User: The target is TsaE, a tRNA threonylcarbamoyladenosine biosynthesis protein from the Patescibacteria group, and the design is a 90-residue minibinder.

Target: MKYEVKNLEELRAVADSVLRSFIEMPQKSNATVVGLSGDLGAGKTAFTKCVASILGINEVVTSPTFVLEKGYAIPRGSLLGERFTKLIHIDAYRLESEKEMQALEWEALLLDEHNLIFIEWPEQVKGVLPKDIIMISFQYVDEGVRSVTVE

Starting binder: MKEFRKARKIFSAEDLEKMYELFLKMAKENGVKTYEELSSKEGFEKYFEKFKKVLKENGFELSEEQAELAHKVMPLNFLEDYGFEEFENQ

Structure prediction before any mutation:
Amino acid sequence: MKYEVKNLEELRAVADSVLRSFIEMPQKSNATVVGLSGDLGAGKTAFTKCVASILGINEVVTSPTFVLEKGYAIPRGSLLGERFTKLIHIDAYRLESEKEMQALEWEALLLDEHNLIFIEWPEQVKGVLPKDIIMISFQYVDEGVRSVTVE
Amino acid sequence: MKEFRKARKIFSAEDLEKMYELFLKMAKENGVKTYEELSSKEGFEKYFEKFKKVLKENGFELSEEQAELAHKVMPLNFLEDYGFEEFENQ
Repeated sequence: MKYEVKNLEELRAVADSVLRSFIEMPQKSNATVVGLSGDLGAGKTAFTKCVASILGINEVVTSPTFVLEKGYAIPRGSLLGERFTKLIHIDAYRLESEKEMQALEWEALLLDEHNLIFIEWPEQVKGVLPKDIIMISFQYVDEGVRSVTVE
Repeated sequence: MKEFRKARKIFSAEDLEKMYELFLKMAKENGVKTYEELSSKEGFEKYFEKFKKVLKENGFELSEEQAELAHKVMPLNFLEDYGFEEFENQ
């Protein structure tokens, strides 16, 4: 599915559609992982902010570029709150290898079926990504306009 | 990308996060709304001087080279956070 978004409301609508698709998915024994690819400022972090807002997360969501990972509790009464307990936001931008994912205890994160993981710059750590990763690509089109592709 | 790696070799993640919070406070106080205001040649130099002052006032004793490196990464992190939406004055 390919979307052209012209503002935050349209970006939020894409995020809502993606999250609602998880209601229909069978329960998994491992984490659900969404990869966010695109250049700086293309909309990856803005998308994750939309996701957090839809999930009822009241904390300020900012890029985890410096700390690699930020985790947020998902309220039980929210959309998907009976399926997931944590939203985990990872930014692999500065990583040089998949080995650095060990500092996040990546394998343990993947084994927890209650983790919903959004990873920016997934191409930096391609070798440790699950095969069932959902990929979302962001492309600059014009000032305030982005192309979003959900594979 | 190499600027972020260099910064993390010199500064802890916690210090970089704190410096970014101070950078955002400075940006808010100066009415900055977009990455382009920070990344222009004139804007980059203007806000570097303001950022150095804020860092010193908050206990960061940085060399000129350390402050330059910190200032190179803060606008890029701002772009990641606010490149699609404008920075709110709050």

How does the binder sit?

Advisor: Binder Phe4, Leu16, Glu17, Tyr20, Val73, Met74 and Asn77 gather around target Phe66. The binder's N-terminal end lies against target Tyr93 and Arg94, while its Phe84 nestles among target Leu8, Leu11, Ala46 and Arg146. All structures and effects on binding here are computed predictions, not measurements.

User: What does Leu16→Asn + Phe84→Tyr do to the binder?

Advisor: Leu16 touches target Phe66, and Phe84 occupies that largely hydrophobic patch by target Leu8. Predicted binding is greatly reduced, and the mutant cannot be placed reliably. Added polarity may disturb either site. The start remains the running best.

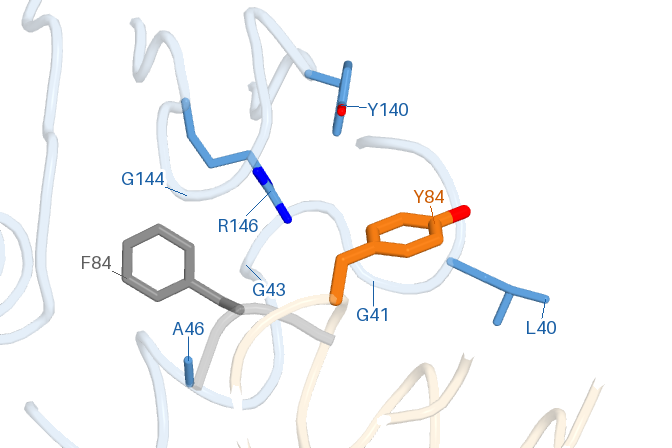
Phe84→Tyr is overlaid on the earlier pose near target Ala46 and Arg146, with the old side chain gray, the new one orange and target residues blue. The close-ups each come from a single predicted structure, whose polar contacts are dashed; some don't hold up in repeat predictions, and the text doesn't count them.

User: What about Glu17→Asp + Phe84→Glu?

Advisor: Glu17 lies against target Phe66 and Val67 and forms a salt bridge with Lys70; Phe84 contacts the target's Leu8 patch. This mutant has sharply reduced predicted binding and no trustworthy pose. A charge among leucines is plausibly costly, though shortening Glu17 may also matter.

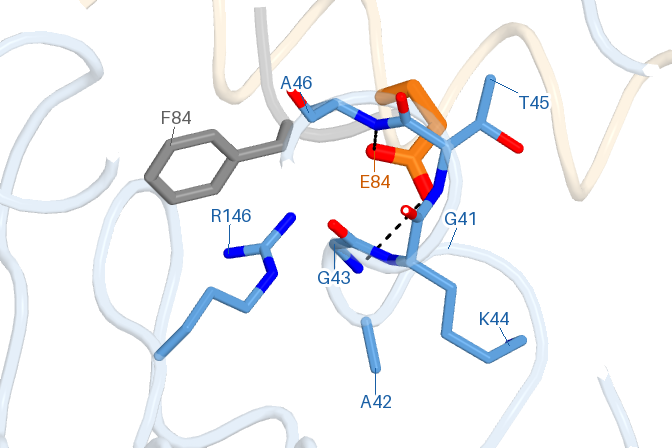
Phe84→Glu is shown with target Lys44, Thr45, Ala46 and Arg146.

User: And Arg8→Phe + Pro75→Val?

Advisor: Arg8 rests against target Arg94, positive beside positive, while Pro75 has no stable target contact. Predicted binding is improved, and both edits enter the running best. Phe8 meets target Phe66, Tyr93 and Arg94, probably trading repulsion for aromatic packing. Val75 makes no lasting contact, but removing proline could steady its helix, so either edit may contribute.

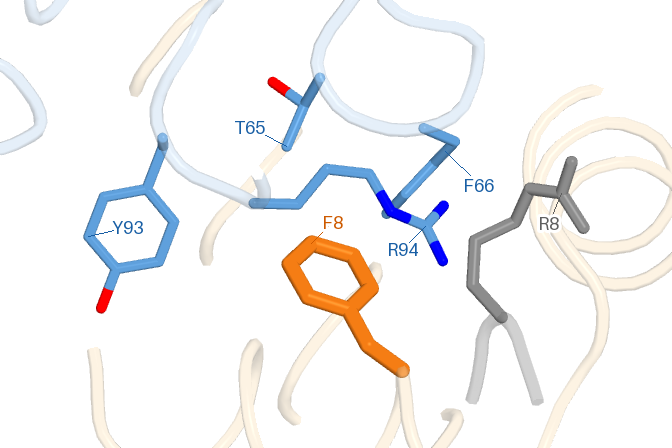
Arg8→Phe is shown with target Phe66, Tyr93 and Arg94.

User: How does Ser40→Thr + Leu79→Lys fare?

Advisor: Ser40 sits in a loop off the interface, and Leu79 touches target Gly41. The pair improves predicted binding and is carried forward. Thr40 stays off the interface and Lys79 only grazes target Leu40 and Gly41, so the contacts do not explain the gain.

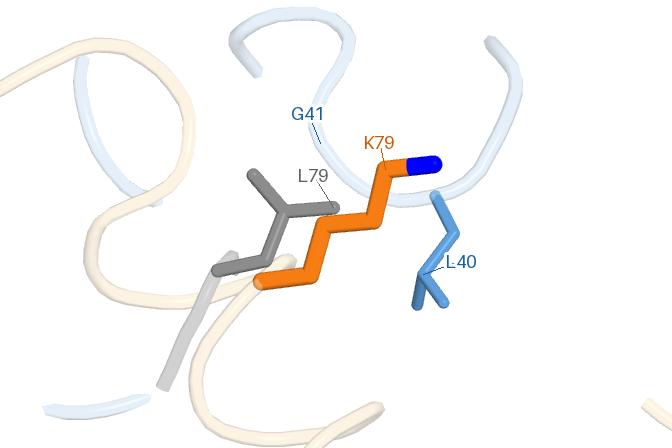
Leu79→Lys appears beside target Leu40 and Gly41.

User: What happens with Leu16→Lys + Tyr20→Ser?

Advisor: Both original residues, on the binder's second helix, press against target Phe66. Predicted binding is greatly reduced. Lys16 still reaches the ring, but Ser20 hardly does. A charge and a small polar group probably make a poor cover for this hydrophobic side chain.

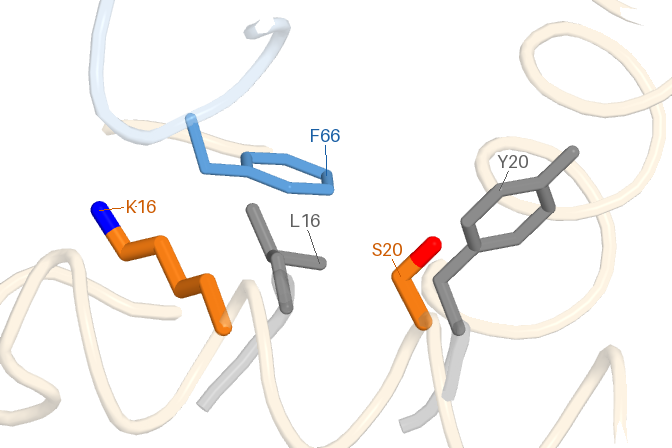
Leu16→Lys + Tyr20→Ser is shown around target Phe66.

User: What about Glu36→Lys + Asn77→Lys?

Advisor: Glu36 has no regular target partner; Asn77 hydrogen-bonds to target Thr65 and touches Phe66. Here predicted binding is improved, making this mutant the running best. Lys36 forms a salt bridge with target Glu143. Lys77 lies along target Thr65 and Phe66 and hydrogen-bonds to the Ser63 backbone. Together these seem to outweigh losses elsewhere, including binder Glu17's salt bridge to target Lys70.

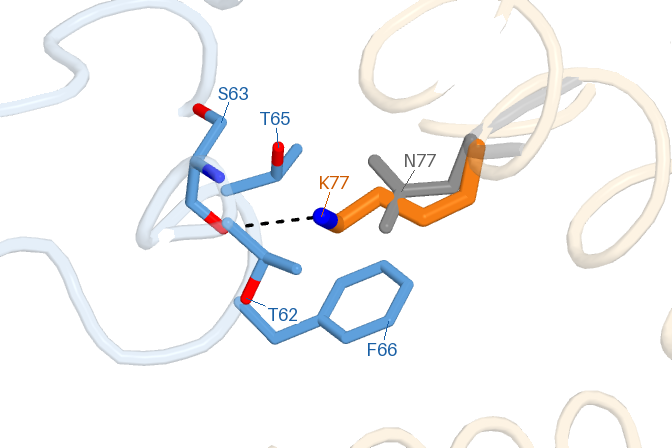
Asn77→Lys is drawn with target Ser63, Thr65 and Phe66.

User: And Ile10→Leu + Lys28→Arg?

Advisor: These positions, on the binder's first and second helices, have no persistent target contact. Predicted binding is essentially unchanged. Both replacements preserve the chemistry and stay off the interface, and neither is kept.

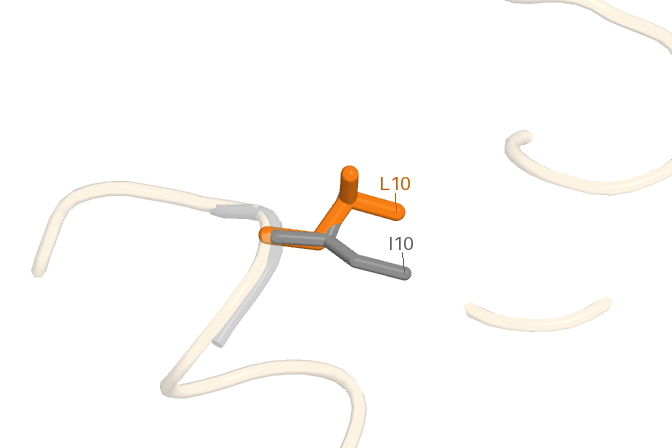
Ile10→Leu is shown with no target residue close enough to draw.

User: What if the pair is Ile10→Leu + Glu45→Lys?

Advisor: Like Ile10, Glu45 on the binder's fourth helix does not engage the target. The mutant leaves predicted binding about the same, and the running best stands. Neither new residue finds a partner, which probably explains why even a charge reversal matters little.

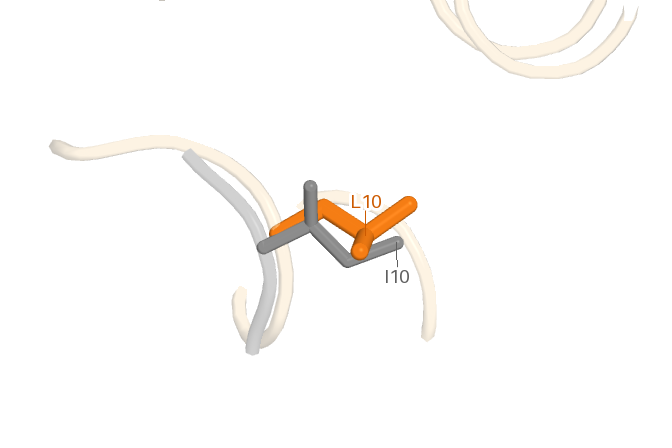
Ile10→Leu appears without any nearby target residue.

User: How about Ala27→Val + Glu88→Pro?

Advisor: Ala27 in the binder's second helix and Glu88 in its tail both lie outside the interface. There is no appreciable change in predicted binding. The replacements also lack stable target contacts and are not carried forward.

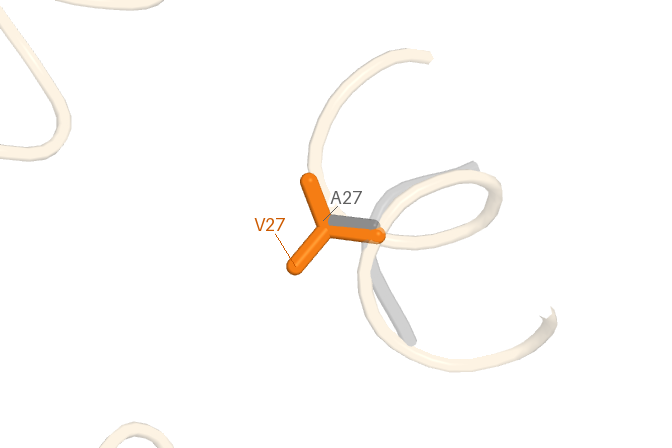
Ala27→Val is shown with no target residue within drawing range.

User: What does Lys77→Thr + Lys79→Leu do?

Advisor: Lys77 bonds to the target's Ser63 backbone and lies along Thr65 and Phe66; Lys79 now rests on target Leu40. Predicted binding is heavily reduced. Thr77 retains only target Phe66, while Leu79 touches target Leu40 and Gly41. Threonine seems too short to reach that backbone, although undoing the earlier edit at binder position 79 may share the blame.

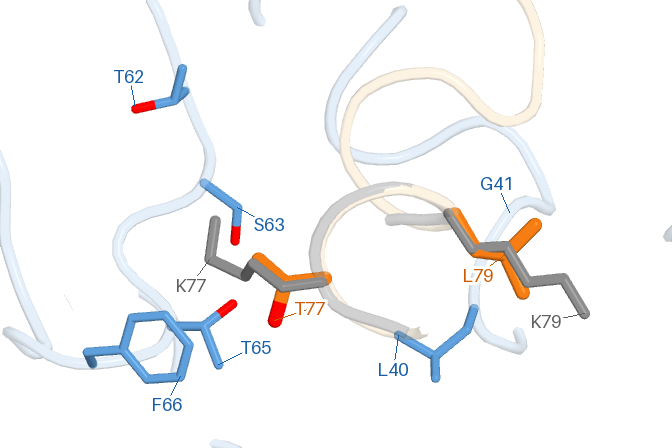
Lys77→Thr + Lys79→Leu is drawn with target Leu40, Gly41, Ser63 and Phe66.

User: And Lys77→Arg + Glu85→Ile?

Advisor: Lys77 spans target Ser63, Thr65 and Phe66, and Glu85 forms a salt bridge with target Lys49. These edits reduce predicted binding. Arg77 keeps the bond to target Ser63 and adds one to Thr62, but approaches the target's positive Lys70. Ile85 touches target Leu8 and Lys49 with no charge to pair. Repulsion, the lost salt bridge or both could be responsible.

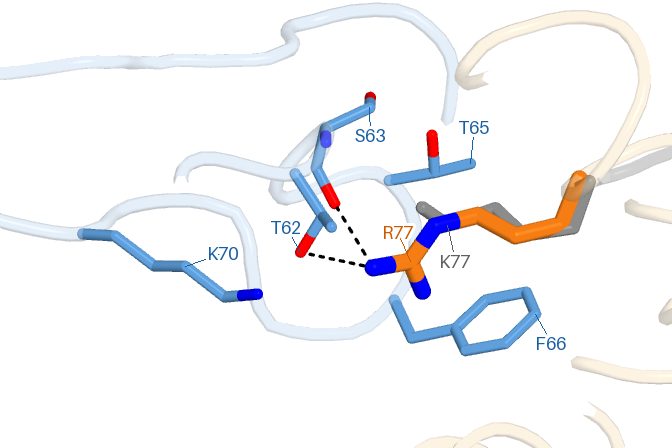
Lys77→Arg appears with target Thr62, Ser63, Phe66 and Lys70.

User: What happens with Phe8→Ala + Lys79→Ala?

Advisor: Phe8 contacts target Phe66, Tyr93 and Arg94, and Lys79 contacts target Leu40. Predicted binding is reduced. Ala8 reaches only target Arg94, while Ala79 makes a backbone-to-backbone hydrogen bond with target Gly41. Lost aromatic packing is a likely cause, though binder Lys36 also loses its salt bridge.

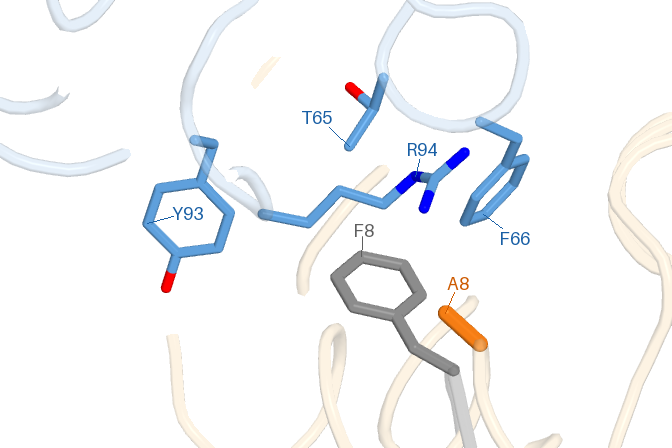
Phe8→Ala is shown beside target Phe66, Tyr93 and Arg94.

User: How does Met74→Ala + Lys77→Val fare?

Advisor: Met74 and Lys77 both touch target Phe66, and the lysine also reaches target Ser63 and Thr65. The result is a large reduction in predicted binding. Ala74 loses contact, and Val77 keeps the packing without the hydrogen bond. Shorter side chains apparently cannot span the gap from this helix as well.

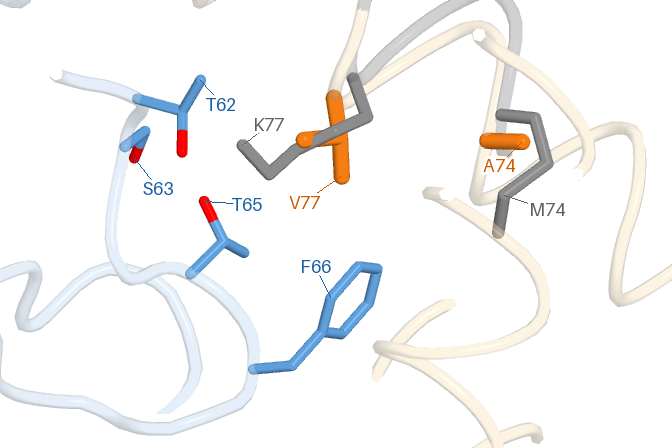
Met74→Ala + Lys77→Val is drawn with target Ser63, Thr65 and Phe66.

User: What about Phe4→Lys + Lys36→Arg?

Advisor: Phe4 sits against target Thr65, Phe66 and Tyr93, while Lys36 pairs with target Glu143. Predicted binding is sharply reduced. Arg36 preserves the salt bridge, but Lys4 retains only target Tyr93. That suggests the missing ring is costly, though the edit is not tested alone.

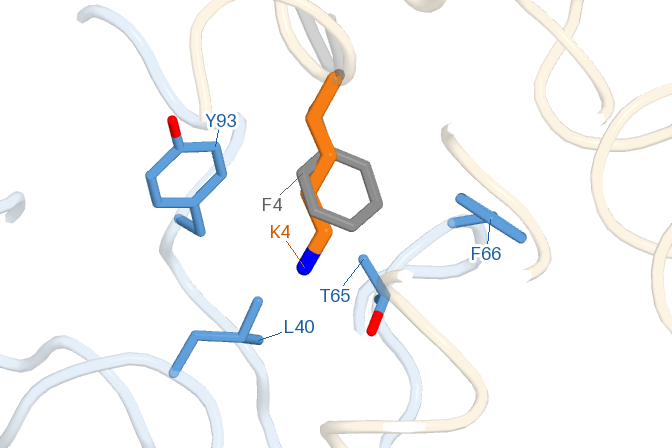
Phe4→Lys appears with target Thr65, Phe66 and Tyr93.

User: And Tyr20→Ile + Asp81→Glu?

Advisor: Tyr20 now only brushes target Phe66. Asp81 touches target Thr62 and hydrogen-bonds to the target's Ser63 backbone and, through its own backbone, to target Lys49. The mutant shows reduced predicted binding. Yet Ile20 packs against target Phe66, and Glu81 keeps those bonds while adding a salt bridge to target Lys49. The contacts leave the drop unexplained.

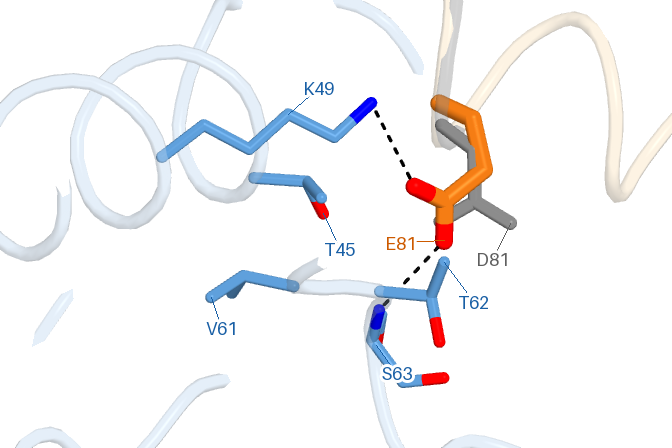
Asp81→Glu is shown with target Lys49, Thr62 and Ser63.

User: What does Met1→Ser + Phe8→Tyr do?

Advisor: Met1 lies against target Leu40, Tyr93 and Trp121, and Phe8 against target Phe66, Tyr93 and Arg94. Predicted binding is reduced. Ser1 keeps only a backbone hydrogen bond to target Tyr93. Tyr8 gains a bond to the target's Thr65 backbone but leaves Tyr93. The added polar contact probably fails to repay the packing lost across both positions.

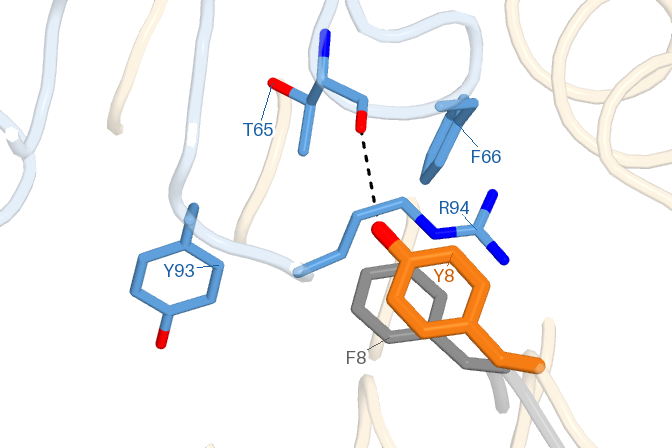
Phe8→Tyr is drawn with target Thr65, Phe66, Tyr93 and Arg94.

User: Which design is best overall?

Advisor: The one carrying Arg8→Phe + Glu36→Lys + Ser40→Thr + Pro75→Val + Asn77→Lys + Leu79→Lys. Its predicted binding is greatly improved over the start, and its interface is modelled with confidence.

Final binder: MKEFRKAFKIFSAEDLEKMYELFLKMAKENGVKTYKELSTKEGFEKYFEKFKKVLKENGFELSEEQAELAHKVMVLKFKEDYGFEEFENQ

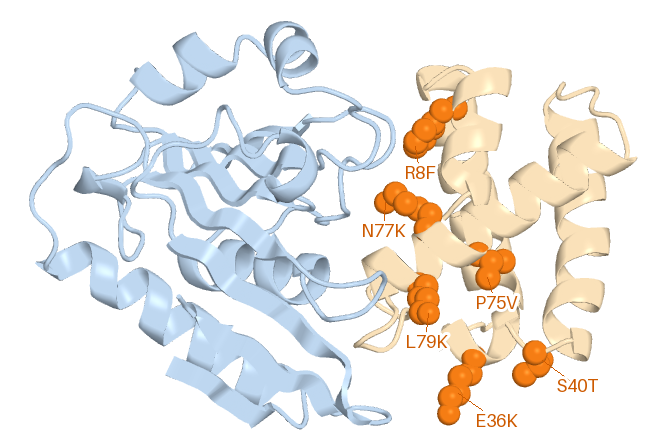
The whole final complex shows the target in pale blue and the binder in pale orange, with side chains that differ from the start as orange spheres.

User: So what does this target want from a binder?

Advisor: The edits come in pairs, so each position's role is an inference. The predictions chiefly favor hydrophobic cover for target Phe66 and Tyr93: phenylalanines at binder positions 4 and 8, supported by Met1, Leu16 and Met74. They also favor keeping binder Phe84 against target Leu8, Leu11 and Ala46.

Around those patches, they favor polar side chains of suitable reach and charge: binder Lys77 and Asp81 for the target's Ser63 backbone, binder Lys36 for target Glu143, and binder Glu85 for target Lys49. Binder Thr40, Val75 and Lys79 accompany gains without a clear explanation in their contacts.

The predictions discourage shrinking the hydrophobic residues or making them polar, putting short branched residues at binder position 77, and placing positive charge right beside target Arg94 or Lys70. Extra hydrogen bonds or salt bridges do not by themselves ensure improved predicted binding.